# Mutating a minibinder against a RelE family toxin

The target is a type II toxin-antitoxin system RelE family toxin from uncultured Campylobacter sp.

Target sequence: MRWRTEYNEQVLKELARLDKVDAKMILSSIQEFADRFSPEYEKSLMASGKIKKLKSKRNLYRLRFRVFRVIYCKENEQLKILVIRIGHRKDVYENL

Starting binder: QKYKLKAIPVNLSKDERDEFVDALLPLIEAIERGASPEEIERIAQEIRERFGDESVLEPFPPKQ

Modelled complex:
């Protein structure tokens, strides 16, 4: 099964503000994550601390890539990973 | 005009994924700087031709 990614306008702005090297790294990491996605893969990343479920009304998750964090949610029926925010670890939680 | 970017995984190798991401970056930059809808669509169409006919870019809200 293949999960699709979707990036909203806020994330497009956040990507545009990054250096090309960082933006490329983050996009590539997210696409690899989605390509490998399964319940078992997600569970292993939660066990290692790379994924954490956030306390929110929206079932948000934080995925860690080096100094960057990705906030996402899932639409299981459509097999879609919706990327909500990208940023450095200290900035990504602001205005959630 | 608002946009959302769909980037659908298609069993790309690491090198193919790098090429896809490299192609996405100019599209993202054009959207952020407020390029014309015609320029944005031209870039998006080039990506579809290289990497598949799946939609890469969709106006947001998607209407109508």
């Amino acid at each position: 099964m293949r999960w699709r990614t979707e990036y909203n306008e806020q994330v497009l702005k956040e990507l545009a503000r990054l250096d090309k090297v960082d933006a490329k790294m983050i996009l590539s990491s997210i696409q690899e994550f989605a390509d490998r996605f399964s319940p078992e893969y997600e569970k292993s990343l939660m066990a290692s601390g790379k994924i954490k479920k956030l306390k929110s009304k929206r079932n948000l998750y934080r995925l860690r890539f080096r100094v960057f964090r990705v906030i996402y949610c899932k639409e299981n029926e459509q097999l879609k990973i919706l990327v909500i925010r990208i940023g450095h670890r200290k900035d990504v939680y602001e205005n959630l | 005009q608002k946009y959302k970017l769909k980037a659908i995984p298609v069993n790309l190798s690491k090198d193919e994924r790098d090429e896809f991401v490299d192609a996405l970056l100019p599209l993202i930059e054009a959207i952020e700087r407020g390029a014309s809808p015609e320029e944005i669509e031209r870039i998006a169409q080039e990506i579809r031709e290289r990497f598949g006919d799946e939609s890469v870019l969709e106006p947001f809200p998607p209407k109508q």

All structures described here, and all gains, losses and ties in binding, are computed estimates rather than measurements.

## Candidate 1

The binder carrying Tyr3 to Ile, Asp22 to His and Leu25 to Tyr is predicted to lose affinity. In the starting binder's first helix, Asp22 forms a salt bridge with target Lys24, and Leu25 rests against target Ala23 and Lys24. Losing that charge pair or enlarging the leucine may hurt, but the new complex is too uncertain to tell.

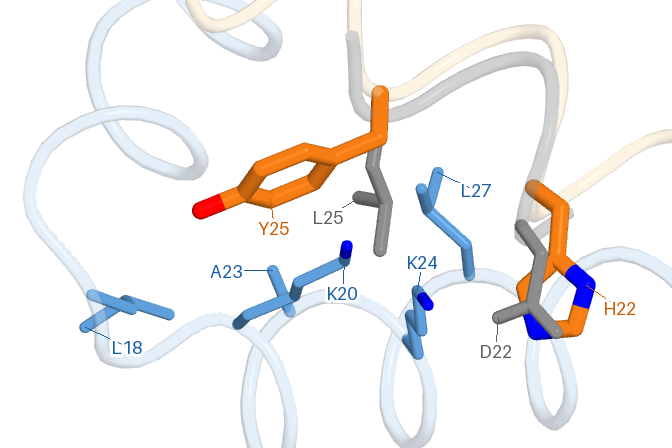
Leu25 to Tyr and Asp22 to His, with old side chains gray, new ones orange, and target residues including Ala23 and Lys24 blue. In every panel, a dashed line is a polar contact in that particular model; a bond that most other predictions lack is treated as absent in the text.

## Candidate 2

When Leu5 to Arg, Ile8 to Gln and Asn11 to Trp enter the starting design, predicted binding declines. No reliable pose emerges. Binder Leu5 normally lies against target Tyr7 and Leu12, so a charge on this hydrophobic patch is one plausible cause.

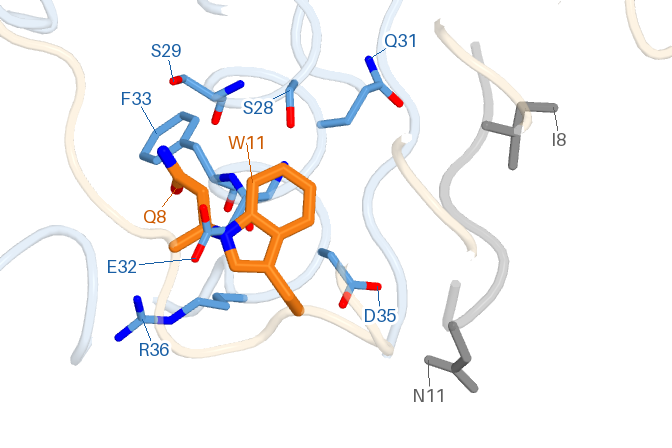
Asn11 to Trp and Ile8 to Gln, overlaid on the earlier pose, with target Gln31, Glu32 and Asp35.

## Candidate 3

With Lys4 to Leu and Val10 to Phe, modelled binding holds steady. Binder position 4 trades its salt bridge to target Glu6 for contact with Asn8, while Phe10 meets target Arg2. The new packing may offset the lost charge pair. Neither mutation is kept.

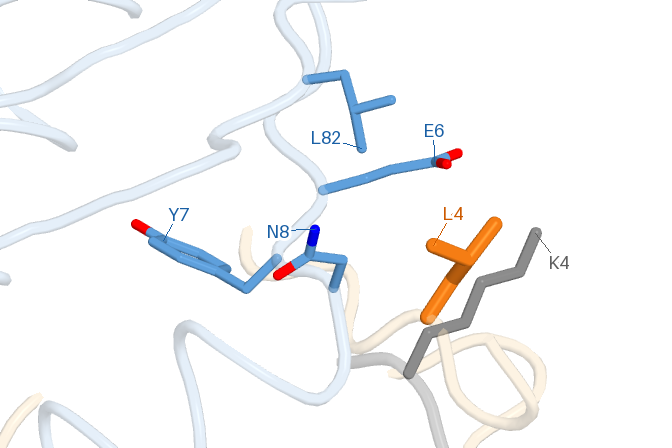
Lys4 to Leu beside target Glu6, Tyr7 and Asn8.

## Candidate 4

Leu5 to Phe is expected to make a looser binder. Leu5, on the binder's strand, hydrogen-bonds backbone to backbone with target Tyr7 and nestles against Tyr7 and Leu12. The variant cannot be placed reliably, but since phenylalanine is also hydrophobic, size or shape probably matters here.

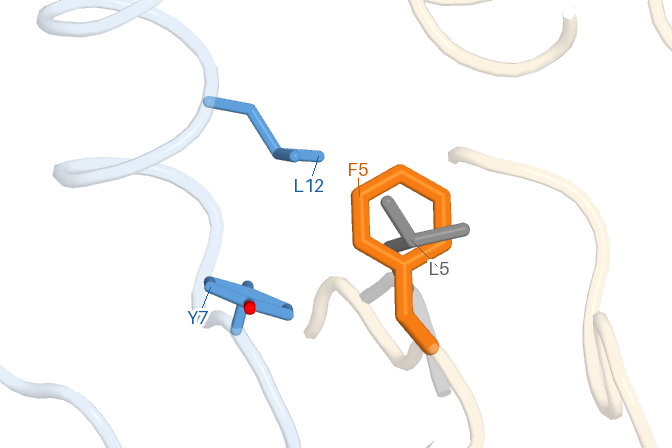
Leu5 to Phe, overlaid on the earlier pose, with target Tyr7 and Leu12.

## Candidate 5

The complex with the Ala7 to Leu variant is predicted to be about as tight as the starting one. Leucine keeps the backbone hydrogen bonds to target Thr5 and reaches target Tyr7 and Gln31, while binder Arg17 gains a salt bridge to target Asp35. These additions bring no clear benefit, so alanine stays.

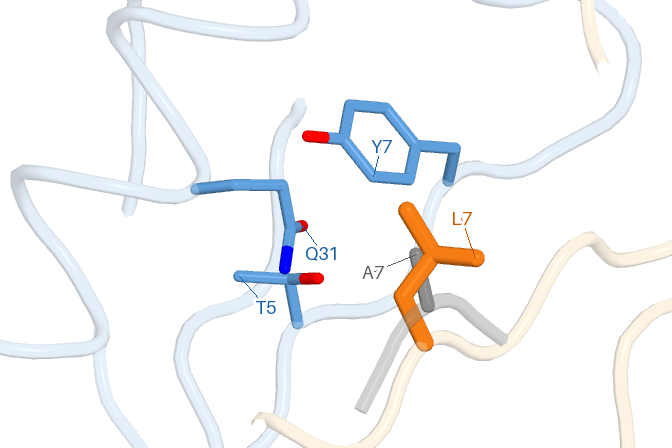
Ala7 to Leu among target Thr5, Tyr7 and Gln31.

## Candidate 6

The variant with Ile8 to Leu and Pro9 to Glu is computed to be roughly equivalent to the starting design, and is not kept. The binder shifts: position 8 leaves target Arg4 for a backbone hydrogen bond with Tyr7. Binder Glu9 gives up proline's contacts with target Trp3, Ala34 and Asp35, and forms salt bridges with Arg4 and Lys80, though near the like-charged Glu6. Gains and losses may cancel.

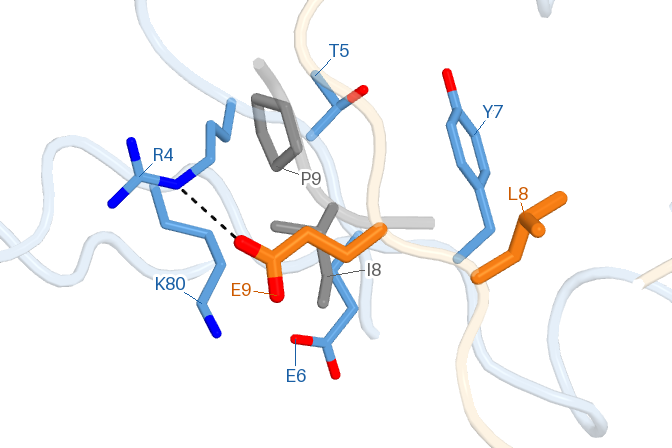
Pro9 to Glu and Ile8 to Leu, with the old binder overlaid on the new pose, near target Arg4, Tyr7 and Lys80.

## Candidate 7

The Lys6 to His variant gains predicted affinity and becomes the best design so far. Lysine only grazes target Thr5 and Glu6, whereas histidine settles against Glu6, and binder Leu25 now also reaches target Leu27. A compact ring may fit the target strand better than a long, flexible chain.

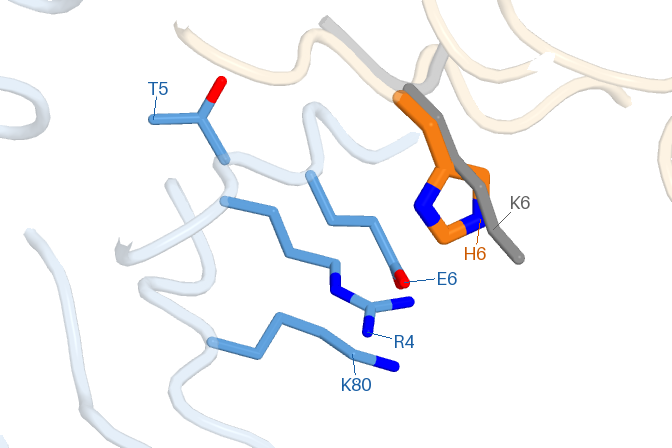
Lys6 to His beside target Thr5 and Glu6.

## Candidate 8

When Asp18 to Leu is introduced into the best design so far, computed binding stays about level. Either side chain contacts target Lys24, suggesting that this binder position does not need a negative charge. Aspartate is retained.

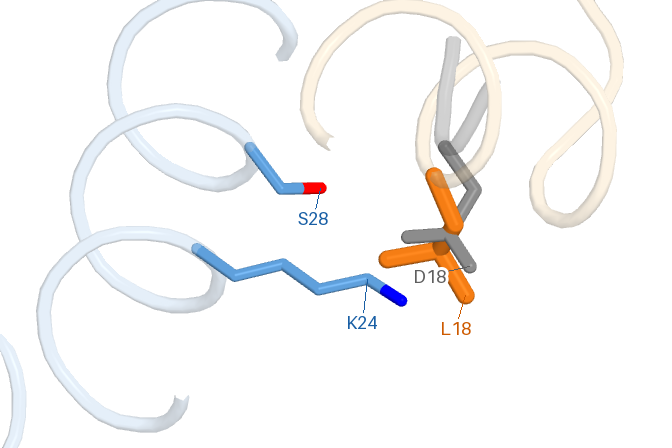
Asp18 to Leu near target Lys24 and Ser28.

## Candidate 9

With Leu5 to Lys, predicted binding weakens sharply. There is no dependable structure to inspect, but the likely problem is replacing a hydrocarbon side chain with a charged one against target Tyr7 and Leu12. Removing a charge from water is costly without a partner.

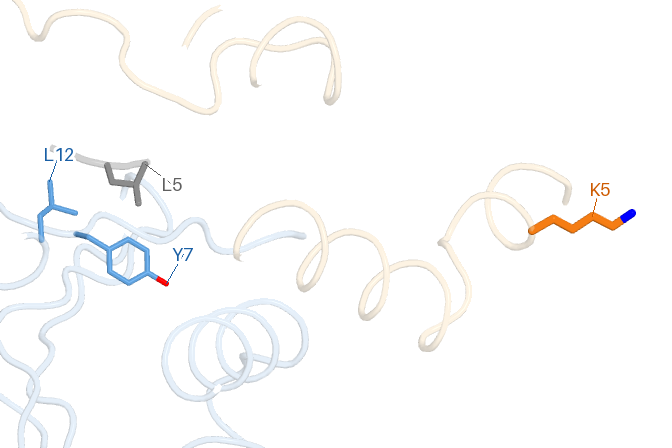
Leu5 to Lys, overlaid on the earlier pose, with target Tyr7 and Leu12.

## Candidate 10

Leu25 to Ser is expected to make a far looser binder. The leucine covers Ala23, Lys24 and Leu27 on the target helix. Small, polar serine probably cannot replace that packing, although the variant's placement is uncertain.

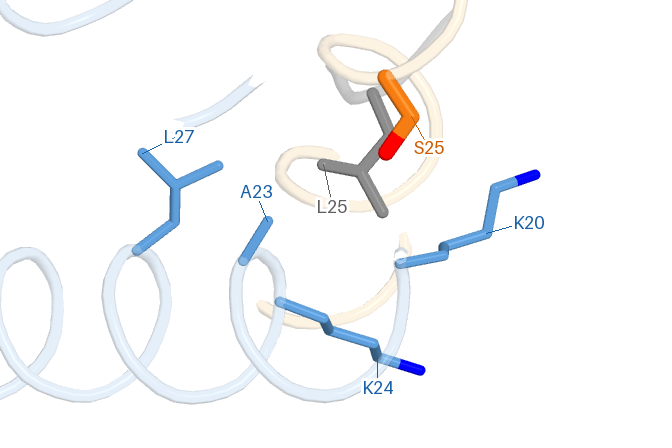
Leu25 to Ser facing target Ala23, Lys24 and Leu27.

## Candidate 11

The complex carrying binder mutations Ile8 to Val and Asn11 to Gly is modelled as tighter, and both are carried forward. Valine preserves the contact with target Arg4. Gly11 makes a backbone hydrogen bond to target Asp35, which asparagine only brushes, while binder Pro9 loses contact with target Trp3. Glycine's flexibility may help the loop settle, but neither mutation is tested alone.

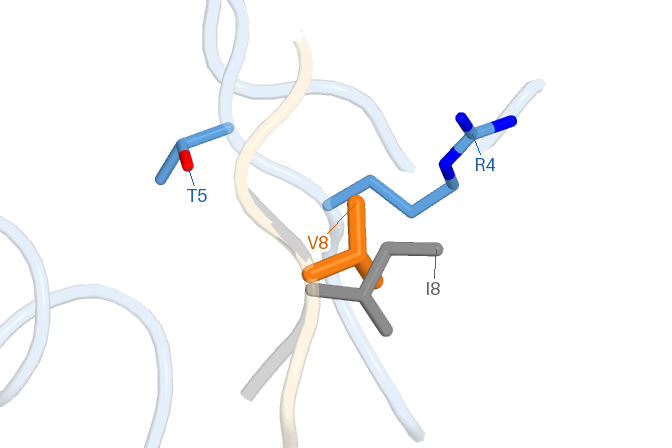
Ile8 to Val beside target Arg4 and Thr5.

## Candidate 12

The variant with His6 to Asp and Leu25 to Val, set against the best design so far, is predicted to bind much more weakly. It yields no trustworthy pose. Aspartate may repel target Glu6, to which histidine hydrogen-bonds, and the shorter valine may fall short of target Ala23 and Leu27.

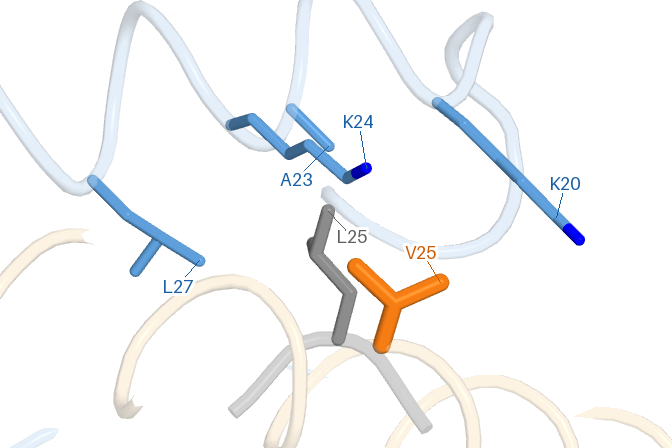
Leu25 to Val facing target Ala23, Lys24 and Leu27.

## Candidate 13

The binder with Leu5 to Ile, Val10 to Thr and Glu54 to Arg gains greatly in predicted affinity, and all three mutations are kept. Ile5 retains the backbone bond to target Tyr7 and the contact with Leu12, but no longer packs against Tyr7. Binder positions 10 and 54 lose, respectively, their packing and salt bridge with target Arg2, and binder Gly11 loses its bond to target Asp35. These contacts do not explain the gain.

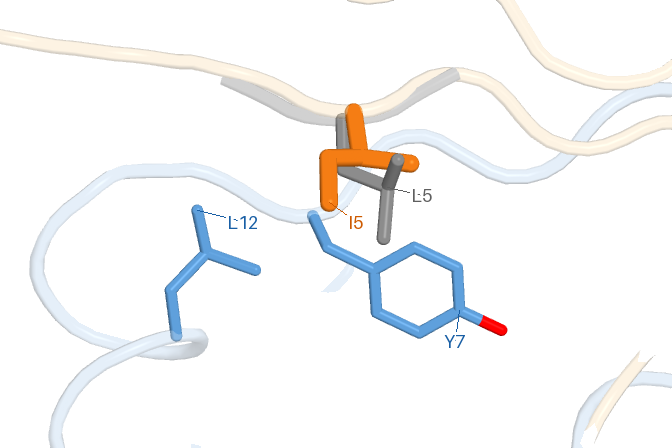
Leu5 to Ile beside target Tyr7 and Leu12.

## Candidate 14

When His6 to Lys, Ala7 to Ser and Glu29 to Ile are introduced, modelled binding declines steeply. Lys6 still meets target Glu6, Ser7 adds a hydrogen bond to target Gln31, and position 29 remains peripheral. However, binder Arg17 loses its salt bridge to target Asp35, and binder Asp22 its packing against target Lys24. Those losses may contribute, as may undoing the helpful histidine.

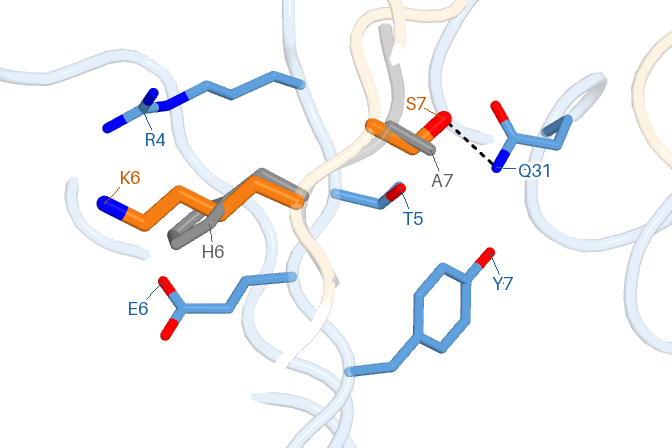
Ala7 to Ser and His6 to Lys near target Thr5, Glu6 and Gln31.

## Candidate 15

With Val8 to Ala, Leu25 to Tyr and Phe60 to Leu, computed binding weakens. Ala8 still touches target Arg4 but not Arg2, Tyr25 exchanges target Leu27 for Lys20, and Leu60 only skims target Glu9. Binder Arg17 and Asp22 lose the same contacts as in candidate 14. The bulky tyrosine may unsettle the helix, though its effect is not isolated.

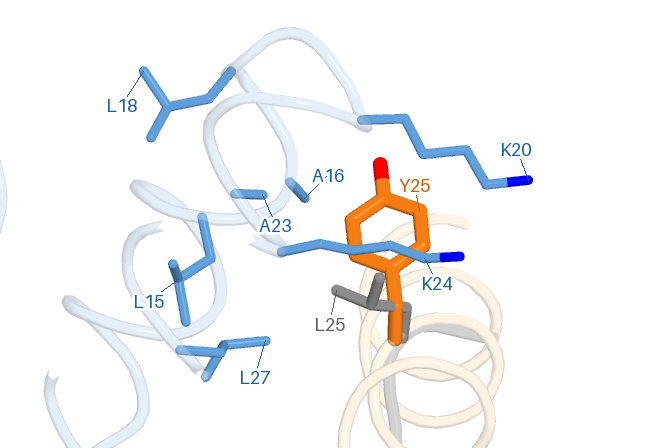
Leu25 to Tyr among target Lys20, Ala23, Lys24 and Leu27.

## Candidate 16

Ile5 to Thr, Ala7 to Ser and Asp18 to Ala are together expected to loosen binding greatly. The binder shifts, with Thr5 leaving target Tyr7 and Leu12 for Glu6 and Leu82. Position 7 loses its backbone bonds to target Thr5, and binder Lys4 its salt bridge to target Glu6. Position 18 has little contact to lose, so disrupted strand pairing seems the likelier cause.

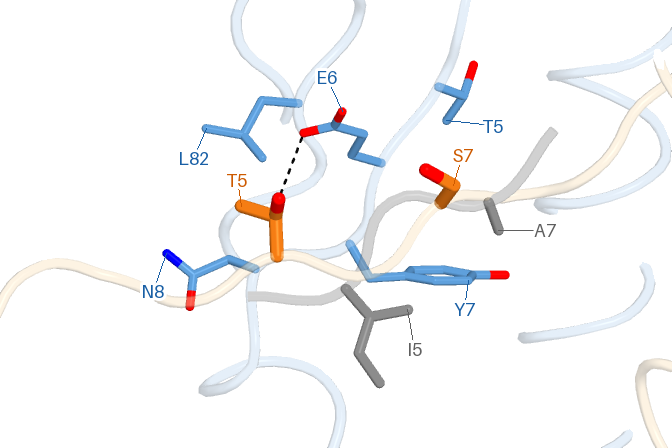
Ile5 to Thr and Ala7 to Ser, with the old binder overlaid on the new pose, near target Thr5, Glu6 and Leu82.

## Candidate 17

The complex with binder mutations Lys2 to Gly, Val21 to Ile and Leu25 to Tyr is predicted to hold far less tightly. Gly2 nearly abandons target Glu9, while Ile21 keeps valine's contacts with target Lys24, Leu27 and Ser28. Tyr25 again swaps target Leu27 for Lys20, and the losses at binder Arg17 and Asp22 recur. Several changes may share responsibility.

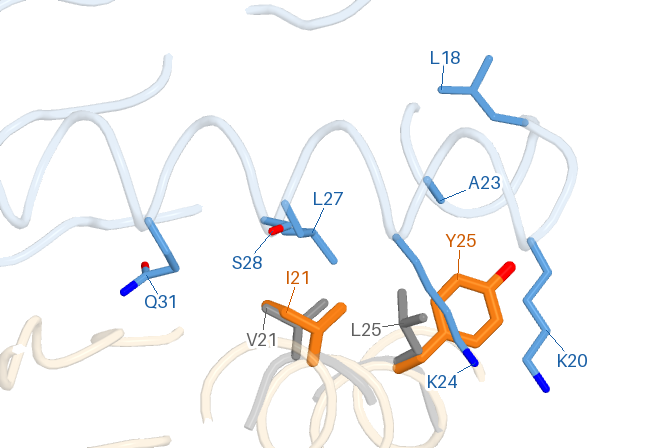
Leu25 to Tyr and Val21 to Ile near target Lys20, Lys24, Leu27 and Ser28.

## The resulting design

Candidate 13 is the best overall, predicted to bind far better than the start. It carries Leu5 to Ile, Lys6 to His, Ile8 to Val, Val10 to Thr, Asn11 to Gly and Glu54 to Arg.

Final binder: QKYKIHAVPTGLSKDERDEFVDALLPLIEAIERGASPEEIERIAQEIRERFGDRSVLEPFPPKQ

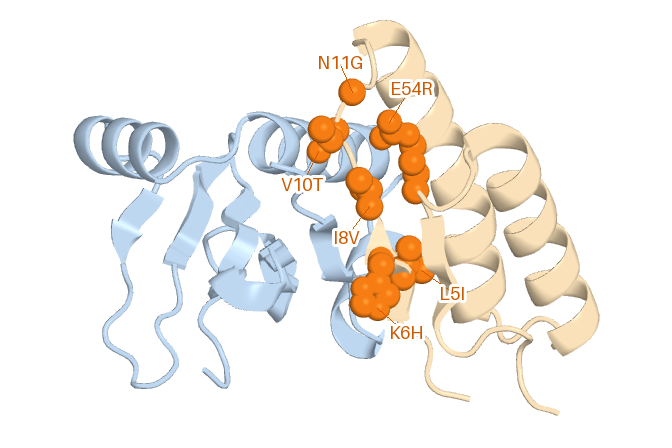
The final complex, with the target pale blue, the binder pale orange and mutated side chains as orange spheres.

## What this target wants

The predictions favor a binder strand whose positions 5 and 7 pair through the backbone with target Tyr7 and Thr5. Position 5 suits isoleucine or leucine against target Leu12, and position 6 suits histidine beside target Glu6. Position 7 accepts alanine or leucine. Valine at 8 and glycine at 11 are favored as a pair.

On the binder helix, they favor Leu25 against target Ala23, Lys24 and Leu27, alongside hydrophobic Val21, Ile28 and Ile31. Salt bridges from binder Arg17 and Asp22 to target Asp35 and Lys24 appear worth keeping, though neither is tested alone. The charges at binder positions 4 and 18 seem more dispensable.

The predictions disfavor lysine or phenylalanine at binder position 5 and serine at 25. On the less direct evidence of combined mutations, they also argue against arginine or threonine at 5, aspartate at 6, serine at 7, and valine or tyrosine at 25.